# Fitting a helical minibinder to COMM domain-containing protein 3

A protein surface that mixes nonpolar side chains with charged groups and exposed backbone poses a chemical problem: a binder must displace water from it while compensating for the polar interactions that water supplied. Here the surface belongs to COMM domain-containing protein 3 from Clastoptera arizonana, and the binder is a 70-residue protein with three helices. All structures and binding changes described are computational predictions, not experimental observations.

Target sequence: MQLSPQVGIGLKRLTNQNLISDDTFKQILQTSSIILKNPESSLDKNLNHLCGSKGDIVKESFASLLTLFVESARHDLDSITFSSFLESYSTNSSRISNIVKVYNHFKDSFQQSLKHIGTFFPQIINVHWRLDKLL

Starting binder: NSSFIEAFIDAIIEAAELLIKSADDDDEDDEEVERAVEMLEKIEKQNGPSHPFVKLLIRILKVLLKLKNS

Predicted complex (target, then binder):
Amino acid sequence: MQLSPQVGIGLKRLTNQNLISDDTFKQILQTSSIILKNPESSLDKNLNHLCGSKGDIVKESFASLLTLFVESARHDLDSITFSSFLESYSTNSSRISNIVKVYNHFKDSFQQSLKHIGTFFPQIINVHWRLDKLL
Amino acid sequence: NSSFIEAFIDAIIEAAELLIKSADDDDEDDEEVERAVEMLEKIEKQNGPSHPFVKLLIRILKVLLKLKNS
């Protein structure tokens, strides 16, 4: 699995206590958890709080984290591989551990969703498309 | 088709890269991504009730667009 340099910068910032406080990090993880668990829930309050009161560093780190979760789950990374991948960007063991906990919960939900799609759309993972190809 | 799901995942990755890369005011890129979301939602409606996984991918893309536009 390879991430773009832009996503890598966001992950480095996300795990840097000098750029993102522990409280902001907790809010990013909590909002990510809500987004990933329940596609039907309202996000307006959580997103307005992050968007309206936070700088570009926070927004980019948040986008990078969501990208990491989706890309890692698509590649079916186990917790050890996912954690080792994060360790290439950061030595902040506490934040890495908290990110891994959210990933494990998301991966279980994601795999269950794939089983339901397999019932309706059995071969969904073998073709690559780009956004520009759809547009 | 299965290519539809990969396109959503690729769109999420591209939207995140646009968010991180752009420090400049580039309204043309924002409008292009918004049109892509609308087109994907229309395709989803034409194919019947969306699966929860497809809803999740569309939701993530909308969140990334909102982050970029805020």

Each variant is made from, and compared with, the best design so far, called the parent. Substitutions are always in the binder.

## 1. L57M

Binder L57, in helix 3, has no steady contact with the target. With L57M, predicted binding rises over the parent's, and the substitution is carried forward.

M57 also lacks a steady partner, but elsewhere binder A7, V33 and M39 gain contacts with target H128, L134 and N126, while some packing by binder H51 and R59 is lost. Flexible methionine may let the helices settle differently, though no direct contact explains the gain.

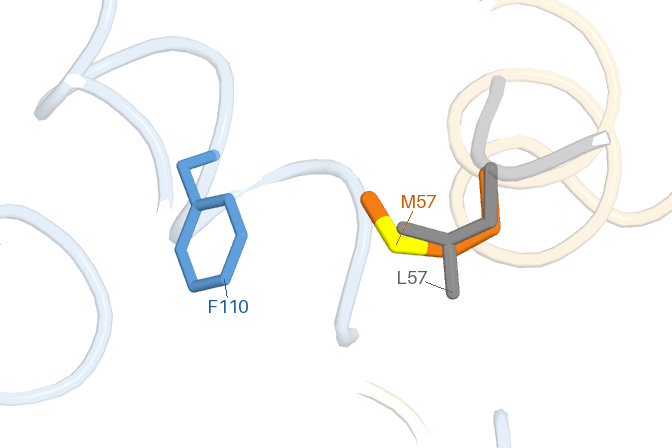
L57M near target F110, with the old side chain in gray, the new one in orange and the target in blue. Each close-up shows one of several predicted models, with close polar atoms joined by dashes; the description keeps to bonds found in a majority of the models.

## 2. L67M

Binder L67, in helix 3, lies against target K59, F62 and A63. L67M is predicted to be a neutral change, so the parent stays.

M67 keeps target K59 and F62 and exchanges A63 for C51. A nonpolar side chain of similar volume apparently serves about as well as leucine.

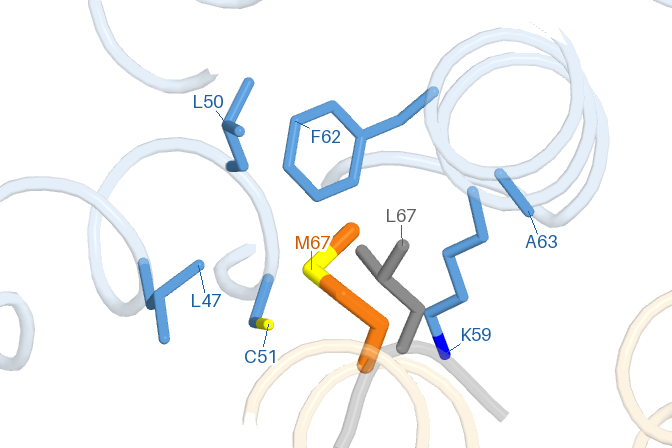
L67M among target C51, K59, F62 and A63.

## 3. L56K

Binder L56, in helix 3, makes a nonpolar contact with target L36. With L56K, computed binding comes out far weaker than the parent's, and leucine is kept.

The variant cannot be placed reliably on the target, so its contacts are unknown. A likely cause is the cost of stripping water from a charged amine beside a hydrocarbon surface.

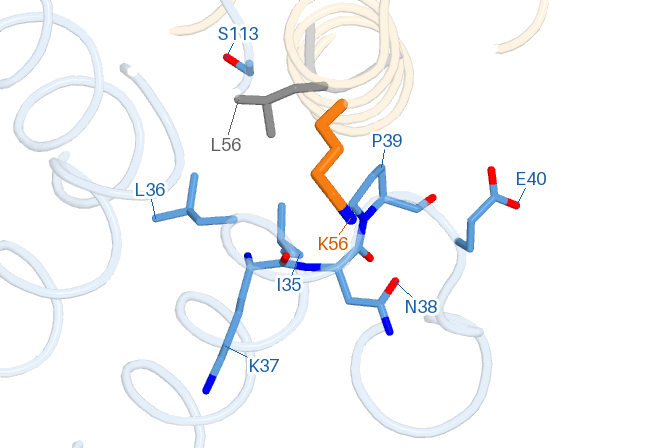
L56K laid onto the parent's pose, near target I35, L36, P39 and E40.

## 4. E6W/S70I

Binder E6, in helix 1, forms a salt bridge and a backbone hydrogen bond with target R74. The binder's terminal S70 touches target C51 and hydrogen-bonds to K59. Introduced together, E6W/S70I is neutral for modelled binding and is not retained.

W6 rests on target R74 and H75, and I70 on target L47, C51, G52 and K59. Both backbone hydrogen bonds survive. Added packing may offset the lost polar side-chain interactions, but the two effects cannot be separated.

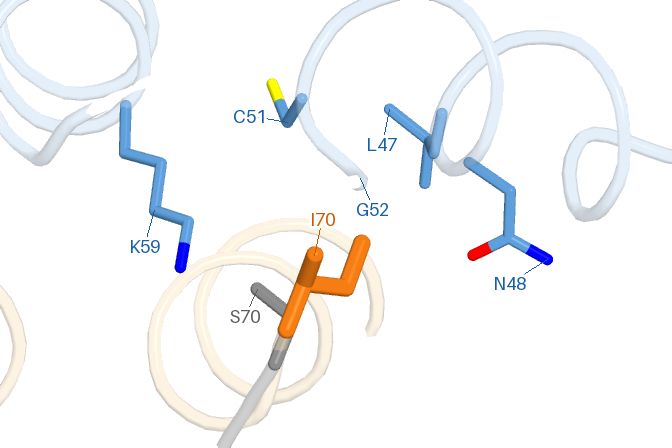
S70I beside target L47, C51, G52 and K59.

## 5. E17Q

Binder E17, in helix 1, touches and hydrogen-bonds to target S4. The predicted effect of E17Q is negligible, and the parent stands.

Q17 bonds to the backbone of target S4. Because an amide can still form a hydrogen bond here, the negative charge appears dispensable.

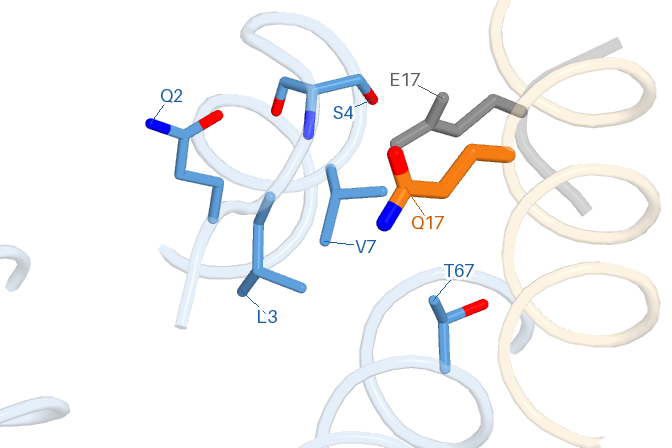
E17Q near target L3, S4 and V7.

## 6. D10L/L67Y

Binder D10, in helix 1, forms a salt bridge with target R74, while binder L67 meets target K59, F62 and A63. With D10L/L67Y, expected affinity is greatly diminished, and both substitutions are dropped.

No dependable bound arrangement emerges. Leucine cannot preserve the ion pair, and tyrosine may be too bulky for a space that accepts leucine or methionine. Either or both could be responsible.

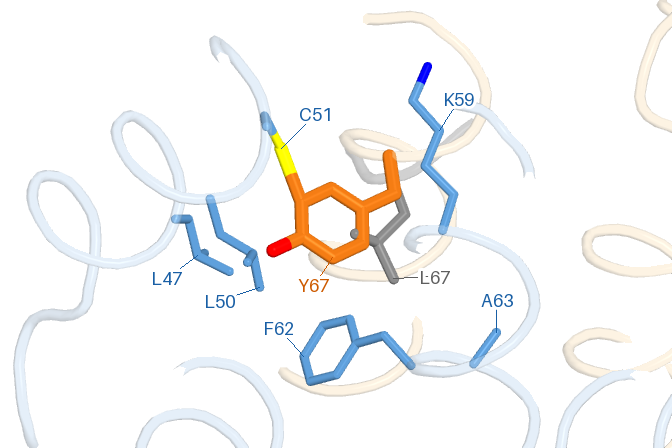
L67Y among target C51, K59, F62 and A63.

## 7. I43K/K55Y

Binder I43, in helix 2, touches target Q123. Binder K55, in helix 3, lies along target P39 and E40, forming a salt bridge with the latter. With I43K/K55Y, predicted binding falls, so the parent remains.

The complex is too uncertain to assign new contacts. The pair puts a charge at a nonpolar position and removes a salt bridge, and either could plausibly account for the loss.

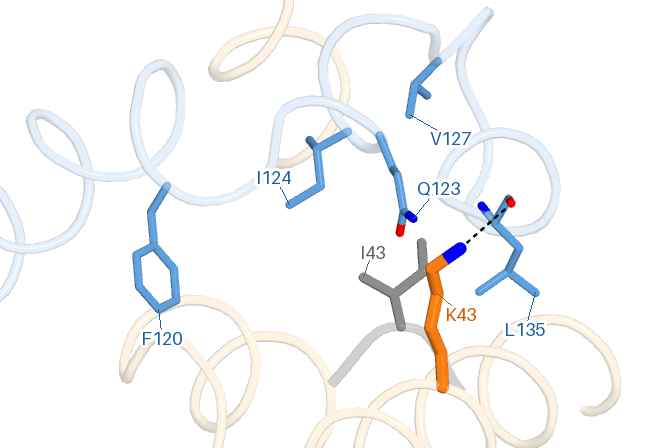
I43K near target F120, Q123, I124 and V127.

## 8. I13R/F53H

Binder I13, in helix 1, contacts target T67 and E71. Binder F53, in helix 3, sits against target F110, S113, L114 and I117, with a backbone hydrogen bond to S113. I13R/F53H is predicted to give a worse binder and is set aside.

R13 finds no lasting partner, and H53 keeps only its packing with target S113 and I117. Both substitutions put polar groups where nonpolar ones had packed, so they may share the penalty.

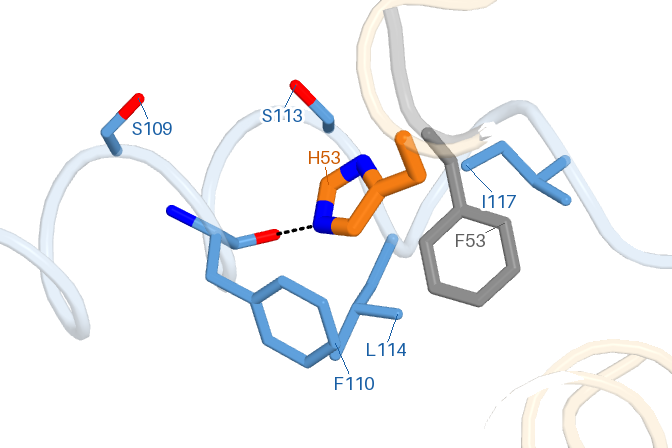
F53H facing target F110, S113, L114 and I117.

## 9. R59G

Binder R59, in helix 3, lies against target I35, P39 and L43 and hydrogen-bonds to the target loop at N38, P39 and S41, chiefly through that loop's backbone. With R59G, computed binding comes out about equal to the parent's, and arginine stays.

G59 only grazes target P39. The contacts do not explain why losing this network costs so little, a reminder that a well-connected residue is not necessarily an essential one.

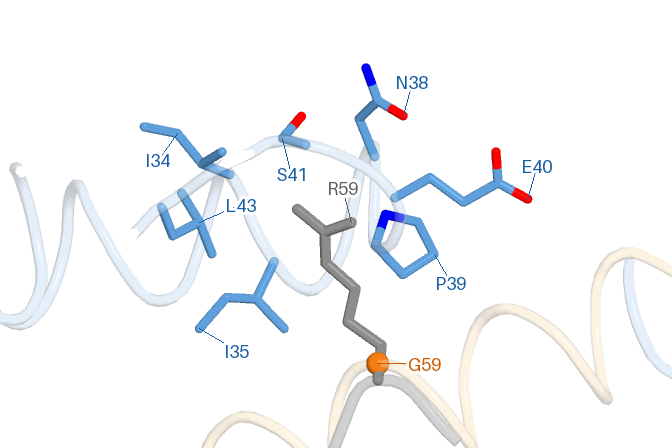
R59G beside target I35, N38, P39, S41 and L43.

## 10. S70L

Binder S70 touches target C51 and bonds to K59 through both its backbone and its hydroxyl. Introduced into the parent, S70L is neutral for predicted binding and is not adopted.

L70 reaches target L47, N48 and C51 and keeps the backbone bond to K59. As with isoleucine, extra packing seems to balance the lost hydroxyl.

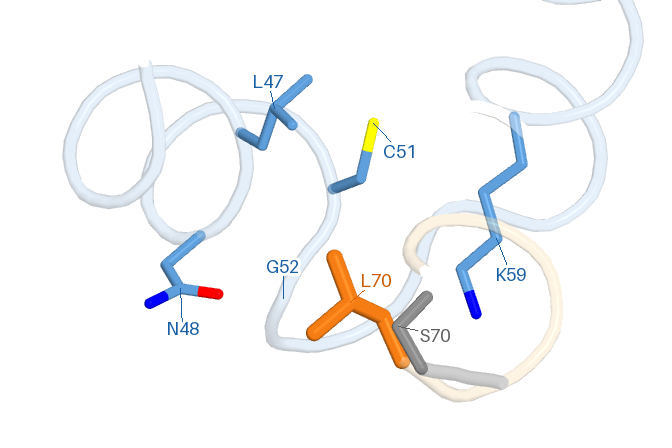
S70L against target L47, N48, C51 and K59.

## 11. V63W

Binder V63, in helix 3, nestles against target I35 and L47. The modelled effect of V63W on binding is strongly unfavorable, and valine is kept.

The variant has no trustworthy placement on the target. The large, rigid indole probably cannot fit where valine does without pushing the helix away.

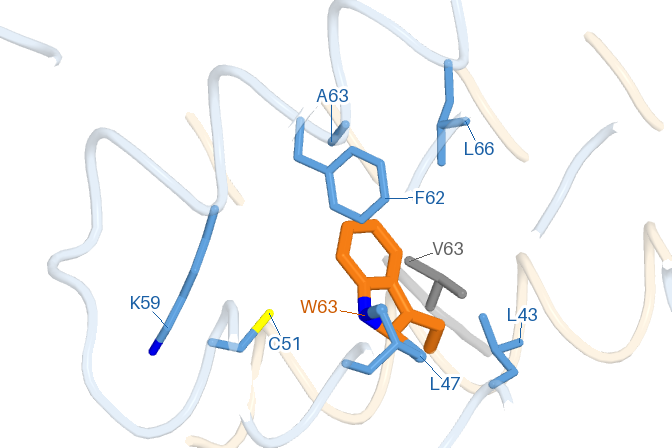
V63W among target L43, L47, F62 and L66.

## 12. E6K

E6K reverses the charge of binder E6, a salt-bridge partner of target R74. Predicted affinity is essentially retained, and the parent is unchanged.

K6 now places a positive charge near target R74. Together with the tolerance of E6W/S70I, this suggests that the bridge contributes little, perhaps because water screens it or because binder D10 also pairs with that arginine.

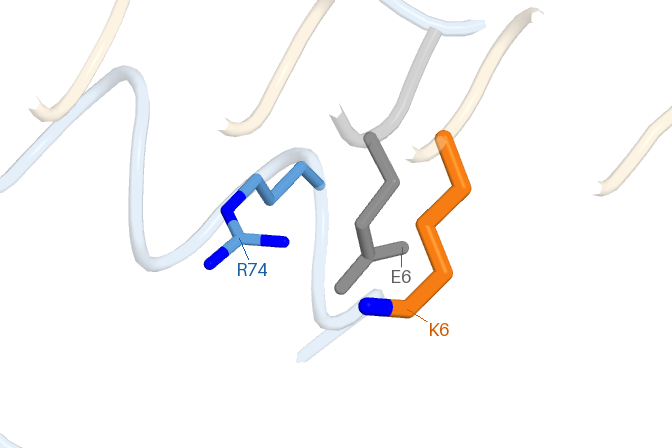
E6K next to target R74.

## 13. L40W

Binder L40, in helix 2, rests on target V127. With L40W, computed binding is flat, and leucine remains.

W40 makes no consistent target contact, while binder I43 gains one with target I124. This part of the interface may be loose enough to rearrange around a large ring.

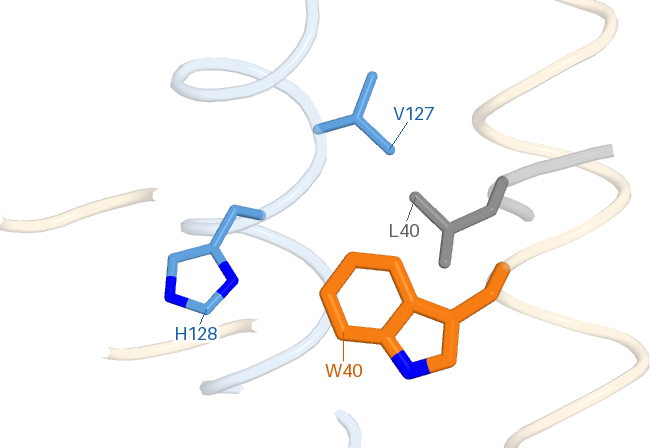
L40W near target V127 and H128.

## 14. I60V

Binder I60, in helix 3, lightly brushes target I35, L36 and V70. I60V is expected to leave binding about the same and is not carried forward.

Shorter by one carbon, V60 has no persistent partner on the target. The original contacts were probably too marginal for their loss to matter.

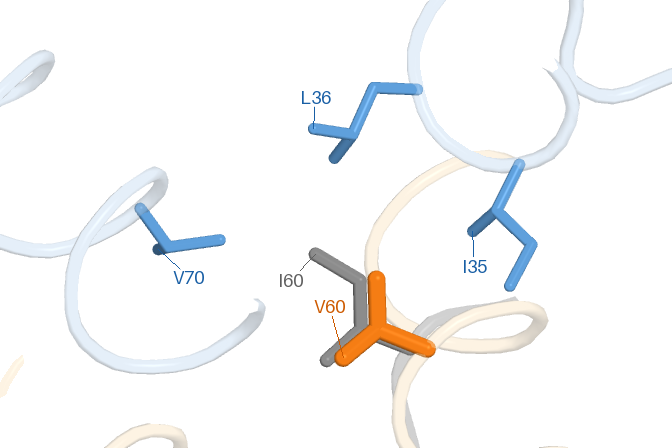
I60V near target I35, L36 and V70.

## 15. A16M/F53M

Binder A16, in helix 1, only just reaches target T67, while binder F53 covers target F110, S113, L114 and I117. With A16M/F53M, predicted binding comes out stronger, and this variant becomes the parent.

M16 extends to target L66, T67 and V70. M53 keeps the ring's packing partners but loses the backbone hydrogen bond, and binder F8 and I9 gain contacts with target I117 and L114. Filling space at position 16 while keeping position 53 nonpolar is a plausible explanation, although neither substitution is tested alone.

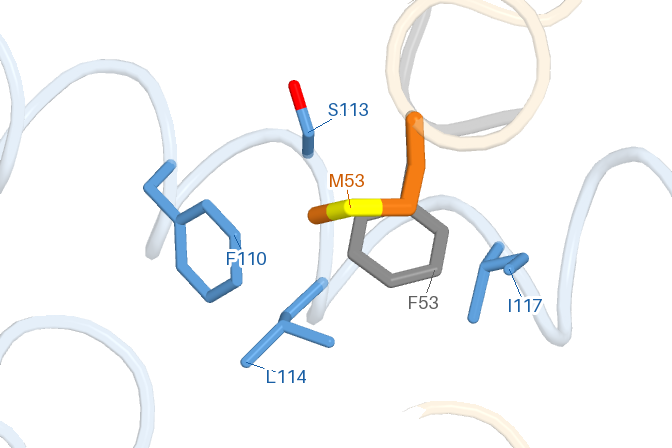
F53M against target F110, S113, L114 and I117.

## 16. I13K

In the new parent, binder I13 contacts target V70 and E71. Introduced here, I13K is a setback for modelled binding and is discarded.

K13 still touches target E71, but loses V70 and approaches the positive R74. Lost nonpolar packing and charge repulsion probably both contribute, which suggests that I13R was also a liability in variant 8.

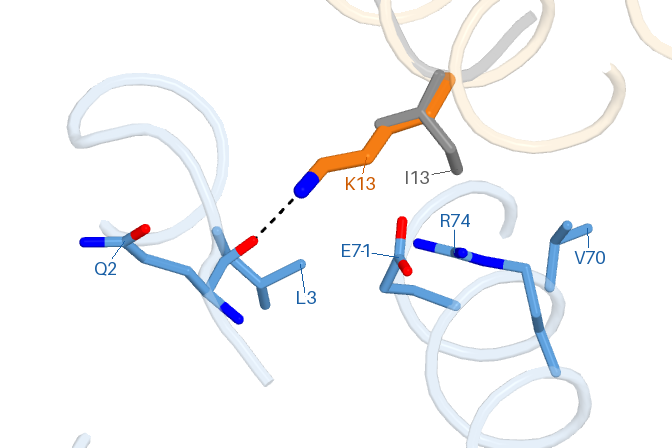
I13K beside target V70, E71 and R74.

## 17. H51N

Binder H51, in the loop before helix 3, touches target H116, I117, F120 and F121 and hydrogen-bonds to the I117 backbone. H51N has no appreciable effect on computed binding, so histidine stays.

N51 bonds to the backbone of target H116 and still touches F120, while binder I43 gains target F120 and Q123. These adjustments may compensate for the missing ring.

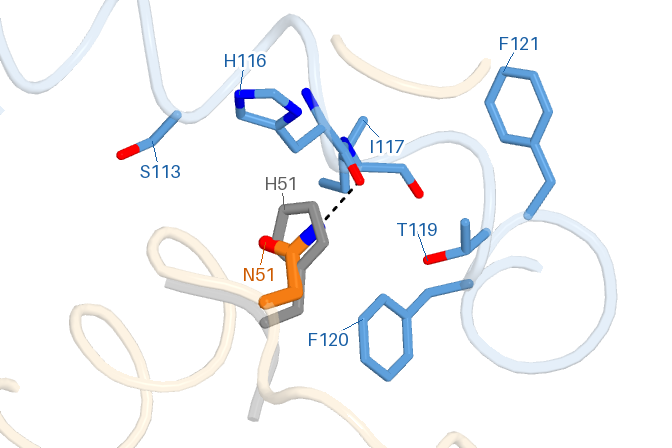
H51N near target H116, I117, F120 and F121.

## 18. L64F

Binder L64, in helix 3, contacts target A63. With L64F, predicted affinity improves over the parent's, and the substitution is kept.

F64 reaches target L66 as well as A63. Binder F4, I5 and F8 also move onto target F120, giving up some contacts with target I117 and I124. The ring probably fills space that leucine leaves open, though the distant repacking may contribute.

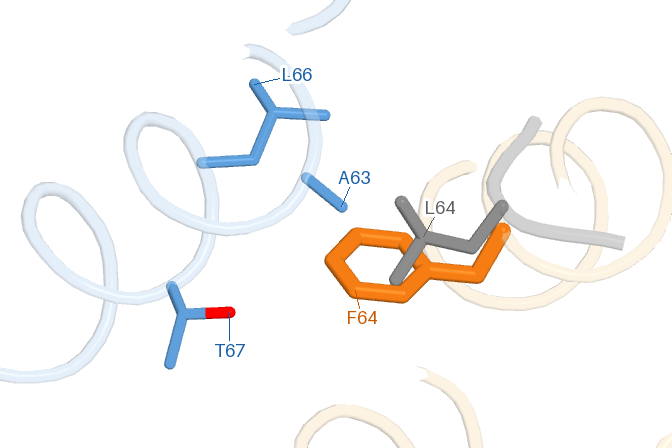
L64F against target A63, L66 and T67.

## What this target wants from a binder

The best design is variant 18, which carries A16M/F53M/L57M/L64F. Its interface is modelled with confidence, and its predicted binding is far better than that of the starting design.

Final binder: NSSFIEAFIDAIIEAMELLIKSADDDDEDDEEVERAVEMLEKIEKQNGPSHPMVKLMIRILKVFLKLKNS

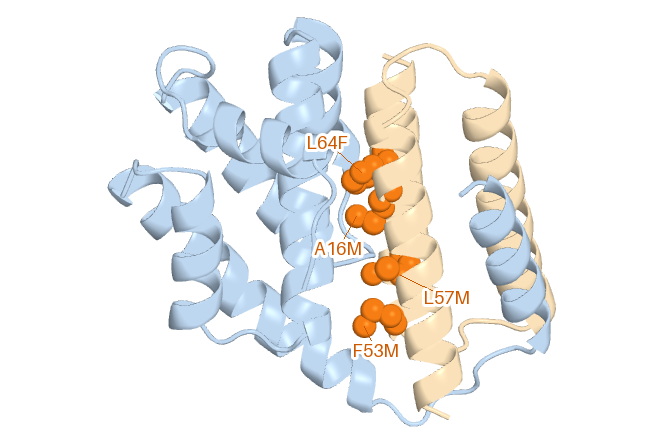
The final complex, with the target in pale blue, the binder in pale orange and the side chains of A16M/F53M/L57M/L64F as orange spheres.

The predictions favor a nonpolar face on binder helices 1 and 3, with each side chain sized to its site. Binder I13 meets target V70 and E71, and binder L56 meets target L36 and F106. Binder V63 suits the apparently tight space at target I35 and L47, whereas position 64 benefits from phenylalanine against target A63 and L66. Methionines at 16 and 53 are favored as a pair, facing target T67 and the F110/L114 patch respectively. Methionine is also favored at 57, and position 67 accepts leucine or methionine.

The polar contacts of binder positions 6, 17, 51, 59 and 70 can be altered with little predicted effect. The predictions disfavor positive charge at 13 or 56 and tryptophan at 63. They also disfavor D10L/L67Y, I43K/K55Y and I13R/F53H, although the share of each substitution within those pairs remains unresolved.